Biochemist: Which surface of the target, an FMN reductase, does this antibody Fv cover? Here are the starting sequences, numbered sequentially along each chain.

Target: MKEPRIVGISGNARRPSKTRALVCTVAERIAQRHGFTVDLFDLVDLGPSVETTREEASKETTRVLEAIEGADALIVGTPVYKGAYAGLLKHLFDLIDPLALKDRPVLLTAVGGGQRHSLIIEHHLRPLFGFFEALTIPTGVYASEQDVADGKVSDTAINARIDHAVDQLGVIIRTEAFRAA

Binder: VH: DVQLQESGPSLVKPSQTLSLTCSVTGDSIRDYKWSWIRKFPGNRLEYMGYVYYKGDTYYNPSLKSRISITRDTSKNQYYLDLNSVTTEDTATYYCANLGPYYWGQGTLVTVSA VL: DIVLTQSPATLSVTPGNSVSLSCRASQSVRTALHWYQQKSHESPRLLIKFASFLESGIPSRFSGSGSGTDFTLSINSVETEDFGMYFCQQWVNGRITFGGGTKLEIK

Co-folded model of the target and the binder:
């Protein structure tokens, strides 16, 4: 049976990044609990700029766009900037074919400065992927910056939520593979 | 925390079957890929195979006719059987979870007359 | 199967100097390449995951780079505890393979 292609994209423009660490933690949990590998990208992988059109996109940006469009499932993470998702992450998705993500499972994550931003997933990320008609995973994962240190998510409740989201993703992926067979 | 522990004989005679058990604590083996890996005297690592969902398996082609990996979810254990061993099968055998891997401590198995 | 070729096979270094270890894949593994350290009589220890993500608890002198077929593990200012074997590992399409290893030893 063909292994699903899972792509993770983190909306950080700089490294190190707590958002990138959270997306990586989710990818690790997918591998641990379901045996699927994940291809991981962030905005640093796009190079110095993101162009206004798909035709102008650099080779680096085009590779990331094609990976996202070709994925059987996505993990998306954003830092909270100015009370919203990262603008460059939104721009990357502005370049995605509007039909490419229909029915694709998407697991949503975010990192912000405190619990006051915990609804960023529901108010900003989920509506974006609603446009694409994506199958957003009901359990989103929000972490505050203090919950992510040395590349590790240490909080027990957040780790339990990651497990739950990852298992929901796993159910969907197995269901699609069964139907396709 | 997930912990894996290998158990089984440390000495096996040529032509016999090498049988090892991996006992897993800290998580259920029901839904994950659970692997066997061996390290030869020269420090070469060889991935042997896994057992996964509903008992599905993958075996390294170099071992395909000789290897069997099975599981017992009620005991939270999985097993390696390697048939018709030779001295070239002398190695340290590890059980491992795929991903950012938990590894057992390893068990040295010597194949010698 | 995807063959991972590590070079050099042995690398001799004086503590305090920096080194780079190479892993080349026979076909693209995208970013699904991981690096392990194994010291004598120990289980392998994960250092770098997904080509460039440092595992928690691993010193920052370790770093990884690359994608596709060419990957590098870098160690800045090698310390005496860093000597041992280093393996790269990939698992694209559920098929896991290891490189042949690089032995890092004191010069």
């Amino acid at each position: 049976m063909k292994e699903p292609r899972i792509v993770g994209i983190s909306g950080n423009a700089r490294r190190p990044s707590k958002t990138r660490a959270l997306v990586c933690t989710v990818a690790e949990r997918i591998a641990q609990r379901h045996g699927f590998t994940v291809d991981l990208f962030d905005l640093v992988d796009l190079g110095p700029s993101v162009e206004t059109t798909r035709e102008e996109a650099s080779k680096e940006t085009t590779r990331v766009l094609e990976a996202i469009e070709g994925a059987d499932a996505l993990i998306v993470g954003t830092p909270v900037y100015k009370g919203a998702y990262a603008g460059l992450l939104k721009h990357l998705f502005d370049l995605i074919d509007p039909l490419a993500l229909k029915d694709r499972p998407v697991l949503l994550t975010a990192v912000g400065g405190g619990q006051r931003h915990s609804l960023i997933i529901e108010h900003h990320l989920r509506p974006l992927f609603g446009f694409f008609e994506a199958l957003t995973i009901p359990t989103g994962v929000y972490a505050s910056e203090q919950d992510v240190a040395d590349g590790k998510v240490s909080d027990t409740a957040i780790n339990a939520r990651i497990d739950h989201a990852v298992d929901q993703l796993g159910v969907i992926i197995r269901t699609e593979a069964f139907r396709a067979a | 925390d997930v912990q894996l522990q290998e158990s089984g004989p440390s000495l096996v005679k040529p032509s016999q079957t090498l049988s090892l058990t991996c006992s897993v604590t800290g998580d259920s083996i029901r839904d994950y890929k659970w692997s066997w890996i061996r390290k030869f005297p020269g420090n070469r690592l060889e991935y042997m195979g896994y057992v996964y969902y509903k008992g599905d398996t993958y075996y390294n082609p170099s071992l395909k006719s000789r290897i069997s990996i099975t599981r017992d979810t009620s005991k939270n254990q999985y097993y390696l059987d390697l048939n018709s061993v030779t001295t070239e099968d002398t190695a340290t055998y590890y059980c491992a979870n795929l991903g950012p891997y938990y590894w057992g401590q390893g068990t040295l198995v010597t194949v010698s007359a | 199967d995807i063959v991972l070729t590590q070079s050099p096979a042995t690398l001799s270094v004086t503590p305090g100097n920096s080194v780079s270890l190479s892993c080349r894949a026979s076909q693209s593994v995208r970013t699904a390449l991981h690096w392990y350290q194994q010291k004598s009589h120990e289980s392998p220890r994960l250092l770098i995951k997904f080509a460039s993500f440092l595992e928690s608890g691993i010193p920052s002198r370790f770093s990884g780079s690359g994608s596709g077929t060419d990957f590098t593990l870098s160690i800045n200012s090698v310390e005496t505890e860093d000597f041992g074997m280093y393996f790269c590992q990939q698992w694209v399409n559920g098929r896991i393979t290891f490189g042949g290893g690089t032995k890092l030893e004191i010069k």

Structural biologist: It covers the helix running from R20 to H34, the following loop, and the strand carrying D39 and L40. Every structure and change in binding we discuss is computed rather than measured.

Biochemist: Is the light T31P variant worse at binding than the parent sequence?

Structural biologist: Yes, it is predicted to be far worse. Light T31, in CDR-L1, hydrogen-bonds to the target's L40 backbone. Proline has no hydroxyl and constrains the loop, which may explain why the variant cannot be placed reliably.

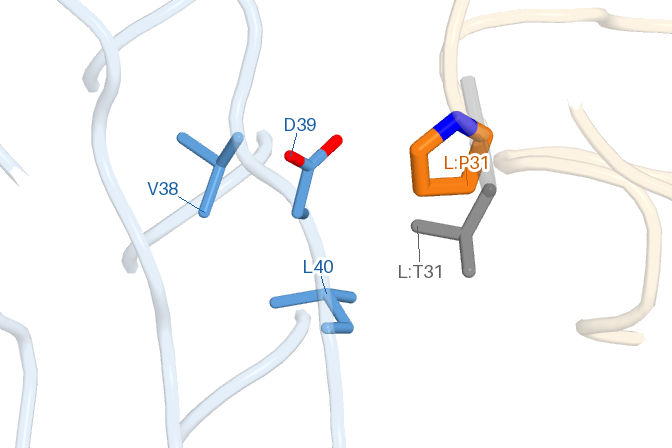
Light T31P near target V38, D39 and L40, with the old side chain gray, the new one orange and target residues blue. Here and below, any dashes link polar atoms that lie close in one sampled model; the text counts only contacts that most of the models share.

Biochemist: My colleague thinks heavy Y102G binds more poorly. What is your opinion?

Structural biologist: The prediction agrees, by a wide margin. The binding mode becomes uncertain, although this CDR-H3 tyrosine has no steady target contact to lose. Perhaps it supports the loop's shape.

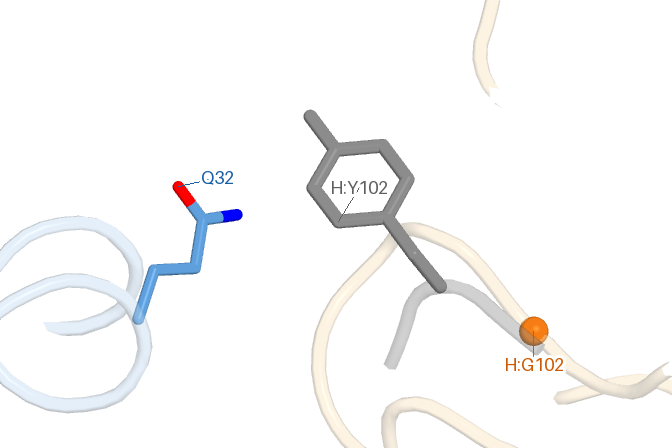
Heavy Y102G near target Q32.

Biochemist: True or false: light T31V with light F53D would boost affinity.

Structural biologist: False; predicted affinity falls sharply, and no reliable complex emerges. Valine cannot make threonine's bond to target L40. Aspartate puts a charge where light F53, in CDR-L2, rests against target R20, C24 and L40. Either mutation could be responsible.

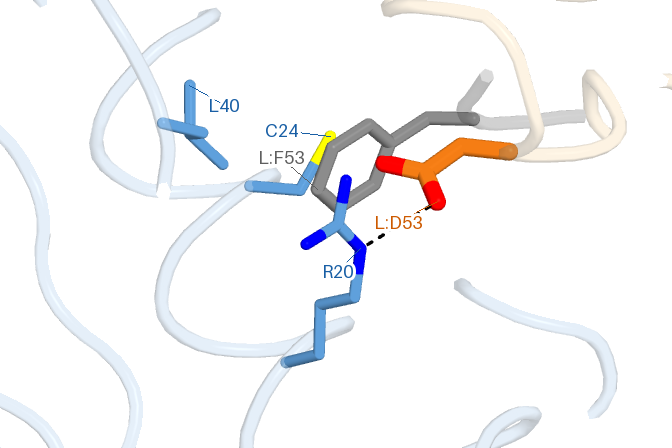
Light F53D near target R20, C24 and L40.

Biochemist: Tell me if light N93L compromises binding.

Structural biologist: Yes, modelled binding is weaker. Both side chains at this CDR-L3 position only graze target E3, so the contacts don't explain the loss.

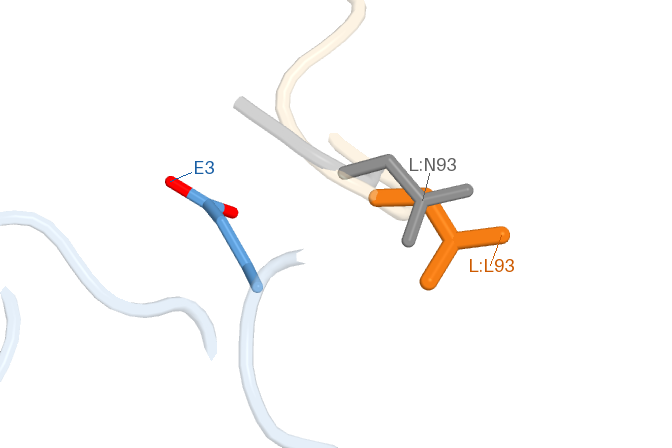
Light N93L near target E3.

Biochemist: Does light F53L compromise binding relative to the parent sequence?

Structural biologist: Yes, severely, in the prediction, and the binder's placement becomes uncertain. Leucine is hydrophobic too, but it probably cannot span target R20, C24 and L40 as the flat ring does.

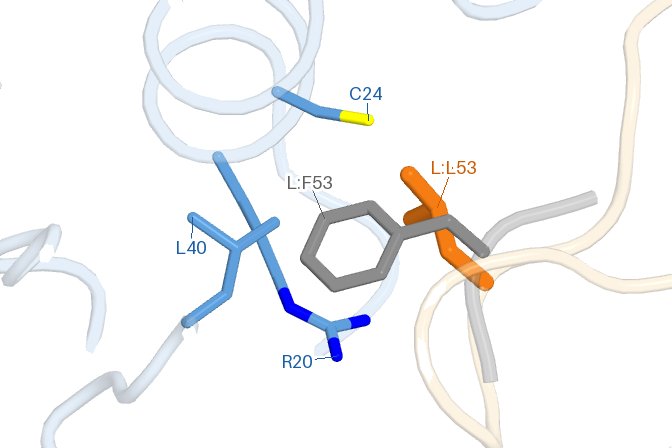
Light F53L near target R20, C24 and L40.

Biochemist: Is light F53M deleterious?

Structural biologist: Yes, it is expected to weaken binding. Methionine keeps target R20 and C24 but loses L40, suggesting that a flexible chain only partly replaces the ring.

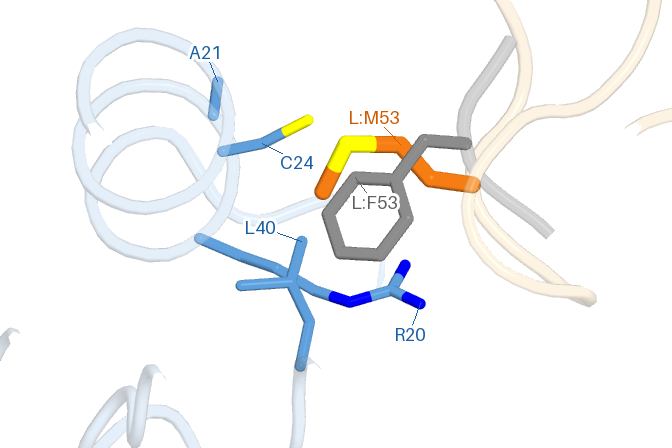
Light F53M near target R20, A21, C24 and L40.

Biochemist: Is the heavy Y53R variant worse at binding?

Structural biologist: No, it is predicted to be better, and it becomes the parent sequence. Neither tyrosine nor arginine holds a steady target contact from this CDR-H2 position at this stage, so the reason is unclear.

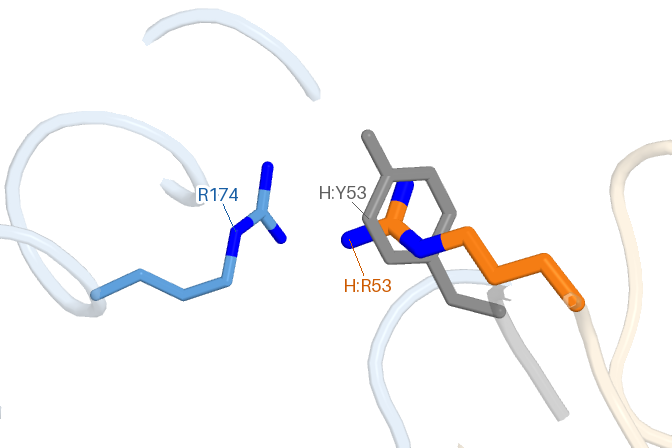
Heavy Y53R near target R174, with the old binder laid onto the new pose.

Biochemist: Is my colleague right that heavy L98F binds more poorly than that new parent sequence?

Structural biologist: No, its computed binding is much stronger, and it is carried forward. Leucine in CDR-H3 only brushes target A31 and G35, whereas phenylalanine settles against G35. Glycine leaves the backbone exposed, which plausibly suits a broad ring.

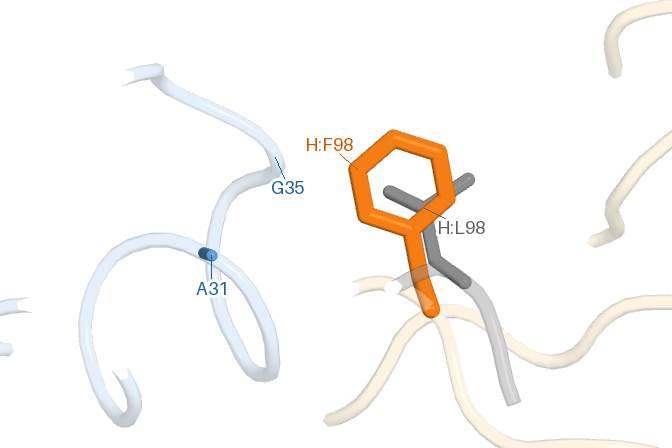
Heavy L98F near target A31 and G35.

Biochemist: True or false: light F50L with light F53Y would boost affinity.

Structural biologist: False; predicted affinity drops steeply. Tyrosine keeps the contacts of light F53. But light F50, also in CDR-L2, lies across target C24, A27, E28 and L40, and leucine retains only L40. Elsewhere, light S52 gains a backbone hydrogen bond to target R20, while losses include heavy D31's salt bridge with target R33. I suspect the leucine, though this pair cannot establish that.

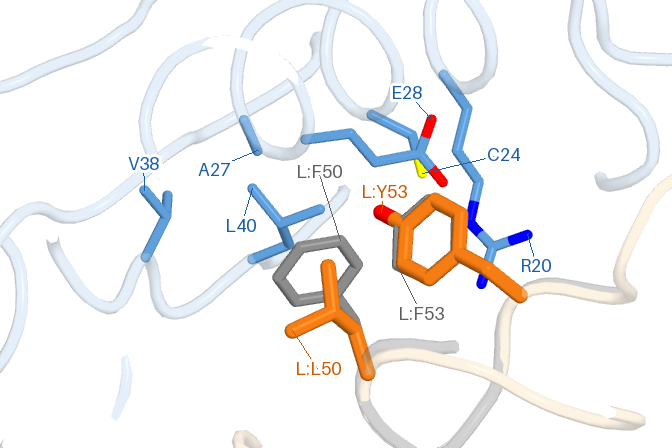
Light F50L and F53Y near target R20, C24, A27, E28, V38 and L40.

Biochemist: Tell me if heavy G99L compromises binding.

Structural biologist: It does, according to the prediction. Glycine in CDR-H3 hardly meets target A31, while leucine presses against it, and the light chain gains contacts with target T37 and V38. More contact need not help: the side chain may strain the loop or shift the binder.

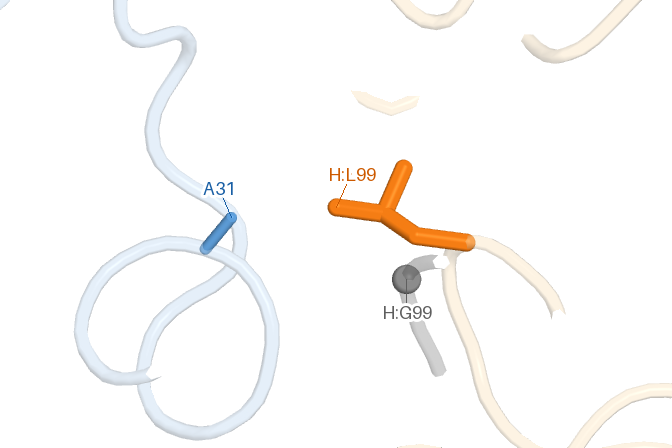
Heavy G99L near target A31.

Biochemist: Does heavy D31Y with heavy F98M compromise binding?

Structural biologist: Yes, the modelled loss is large. Tyrosine in CDR-H1 gives up the salt bridge to target R33, and methionine loses the ring's contact with G35; both merely skim the target. Heavy K33 also loses its hold on target Q32 and H34. The blame cannot be divided between the mutations.

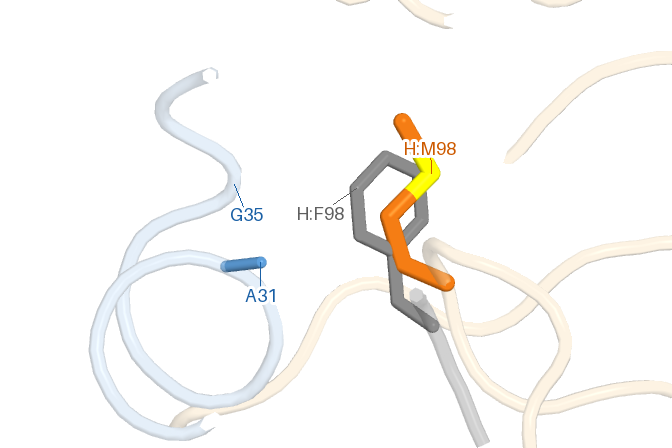
Heavy F98M near target A31 and G35.

Biochemist: Is light F53M deleterious in the current parent sequence?

Structural biologist: Yes, predicted binding is weaker here too. Methionine again reaches target R20 and C24 but misses L40, so the improved heavy chain does not appear to make the ring dispensable.

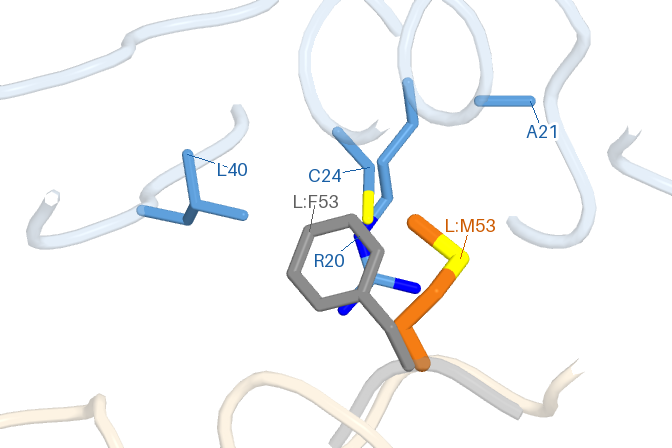
Light F53M near target R20, A21, C24 and L40.

Biochemist: Is the variant with heavy Y101R and light F50I worse at binding?

Structural biologist: Yes, far worse in the prediction, with no dependable binding mode. Heavy Y101, in CDR-H3, and light F50 both lie against target E28. Arginine might in principle pair with that glutamate, but two rings disappear together, and either loss could matter.

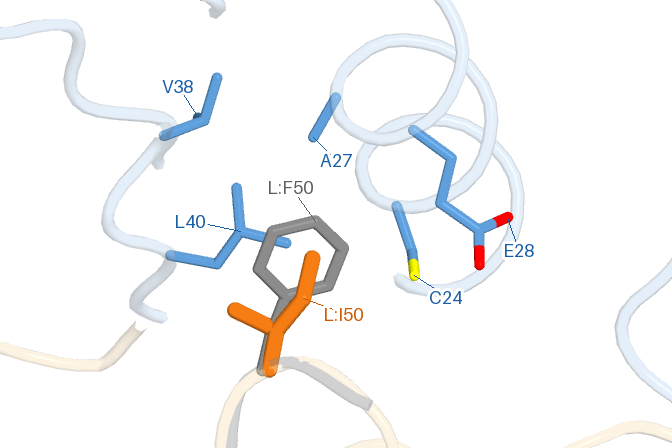
Light F50I near target C24, A27, E28, V38 and L40.

Biochemist: My colleague expects light F50L alone to bind more poorly. Do you agree?

Structural biologist: Yes, it is computed to bind much more poorly. Leucine again keeps only target L40, and heavy D31 and K33 lose polar links to target Q32, R33 and H34. This mutation suffices for a large loss, suggesting that the ring helps seat both chains.

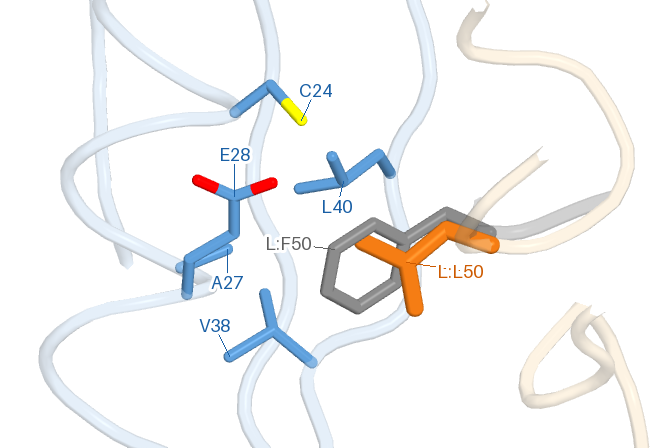
Light F50L near target C24, A27, E28, V38 and L40.

Biochemist: True or false: heavy G99A would boost affinity.

Structural biologist: False; expected affinity goes down. Alanine makes only glancing contact with target A31 and Q32. Since leucine also loses ground here, the loop may need glycine's compactness or backbone freedom.

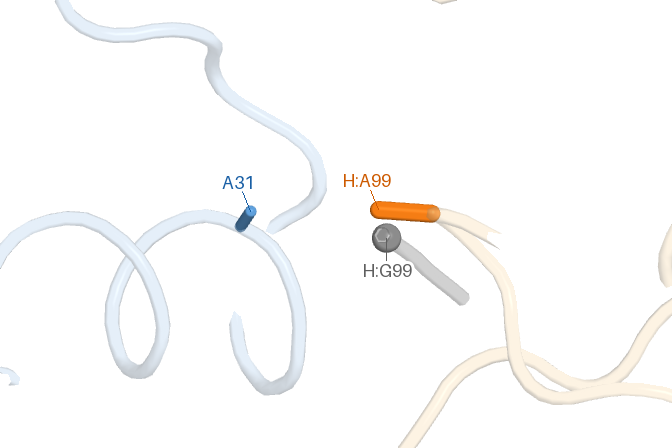
Heavy G99A near target A31.

Biochemist: Tell me if heavy K33I with light N93H compromises binding.

Structural biologist: It doesn't; predicted binding strengthens, and both mutations are kept. Isoleucine in CDR-H1 preserves the backbone-to-backbone bond with target Q32 and still leans on H34, but gives up lysine's hydrogen bond to H34 and contact with G35. Histidine keeps the backbone hydrogen bond to target E3 that light N93 makes in the parent sequence. The contacts don't explain the gain, and neither mutation can be credited alone.

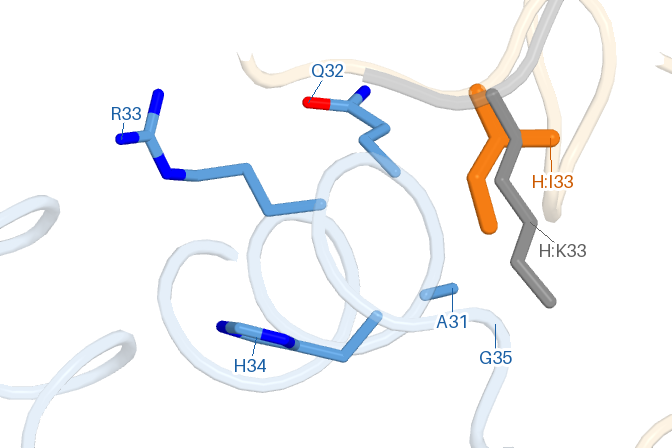
Heavy K33I near target A31, Q32, R33, H34 and G35.

Biochemist: Which design comes out best overall?

Structural biologist: That last variant, carrying heavy K33I, Y53R and L98F with light N93H. It is predicted to bind far better than the starting design, with a confidently modelled interface.

Final binder: VH: DVQLQESGPSLVKPSQTLSLTCSVTGDSIRDYIWSWIRKFPGNRLEYMGYVYRKGDTYYNPSLKSRISITRDTSKNQYYLDLNSVTTEDTATYYCANFGPYYWGQGTLVTVSA VL: DIVLTQSPATLSVTPGNSVSLSCRASQSVRTALHWYQQKSHESPRLLIKFASFLESGIPSRFSGSGSGTDFTLSINSVETEDFGMYFCQQWVHGRITFGGGTKLEIK

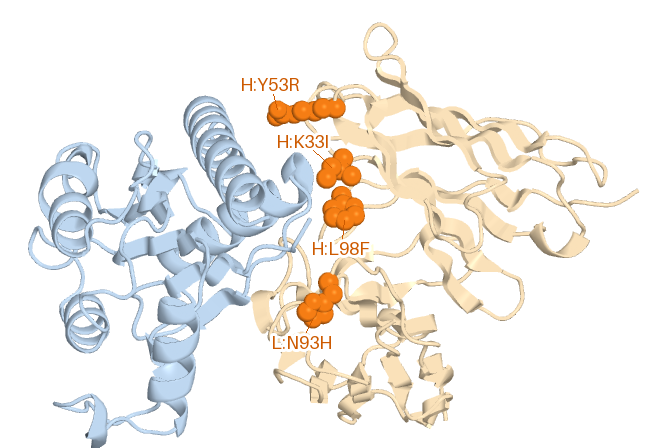
The whole final complex, with the target pale blue, the binder pale orange and side chains that differ from the start as orange spheres.

Biochemist: So what does this target want from a binder?

Structural biologist: The predictions favor aromatic rings at light 50 and 53, over the target patch around C24 and L40, and phenylalanine at heavy 98 against target G35. Light W91 adds another ring along that target loop.

Around these, they favor keeping polar partners: light T31 for the target's L40 backbone, light K49 and heavy Y102 for target E28, and heavy D31 for target R33. Arginine is favored at heavy 53 and forms a salt bridge with target D167 in the final complex. Heavy I33 and light H93 are supported only as a pair.

They argue against aliphatic replacements for those CDR-L2 rings, proline at light 31, leucine at light 93, glycine at heavy 102, and growing heavy G99 into alanine or leucine.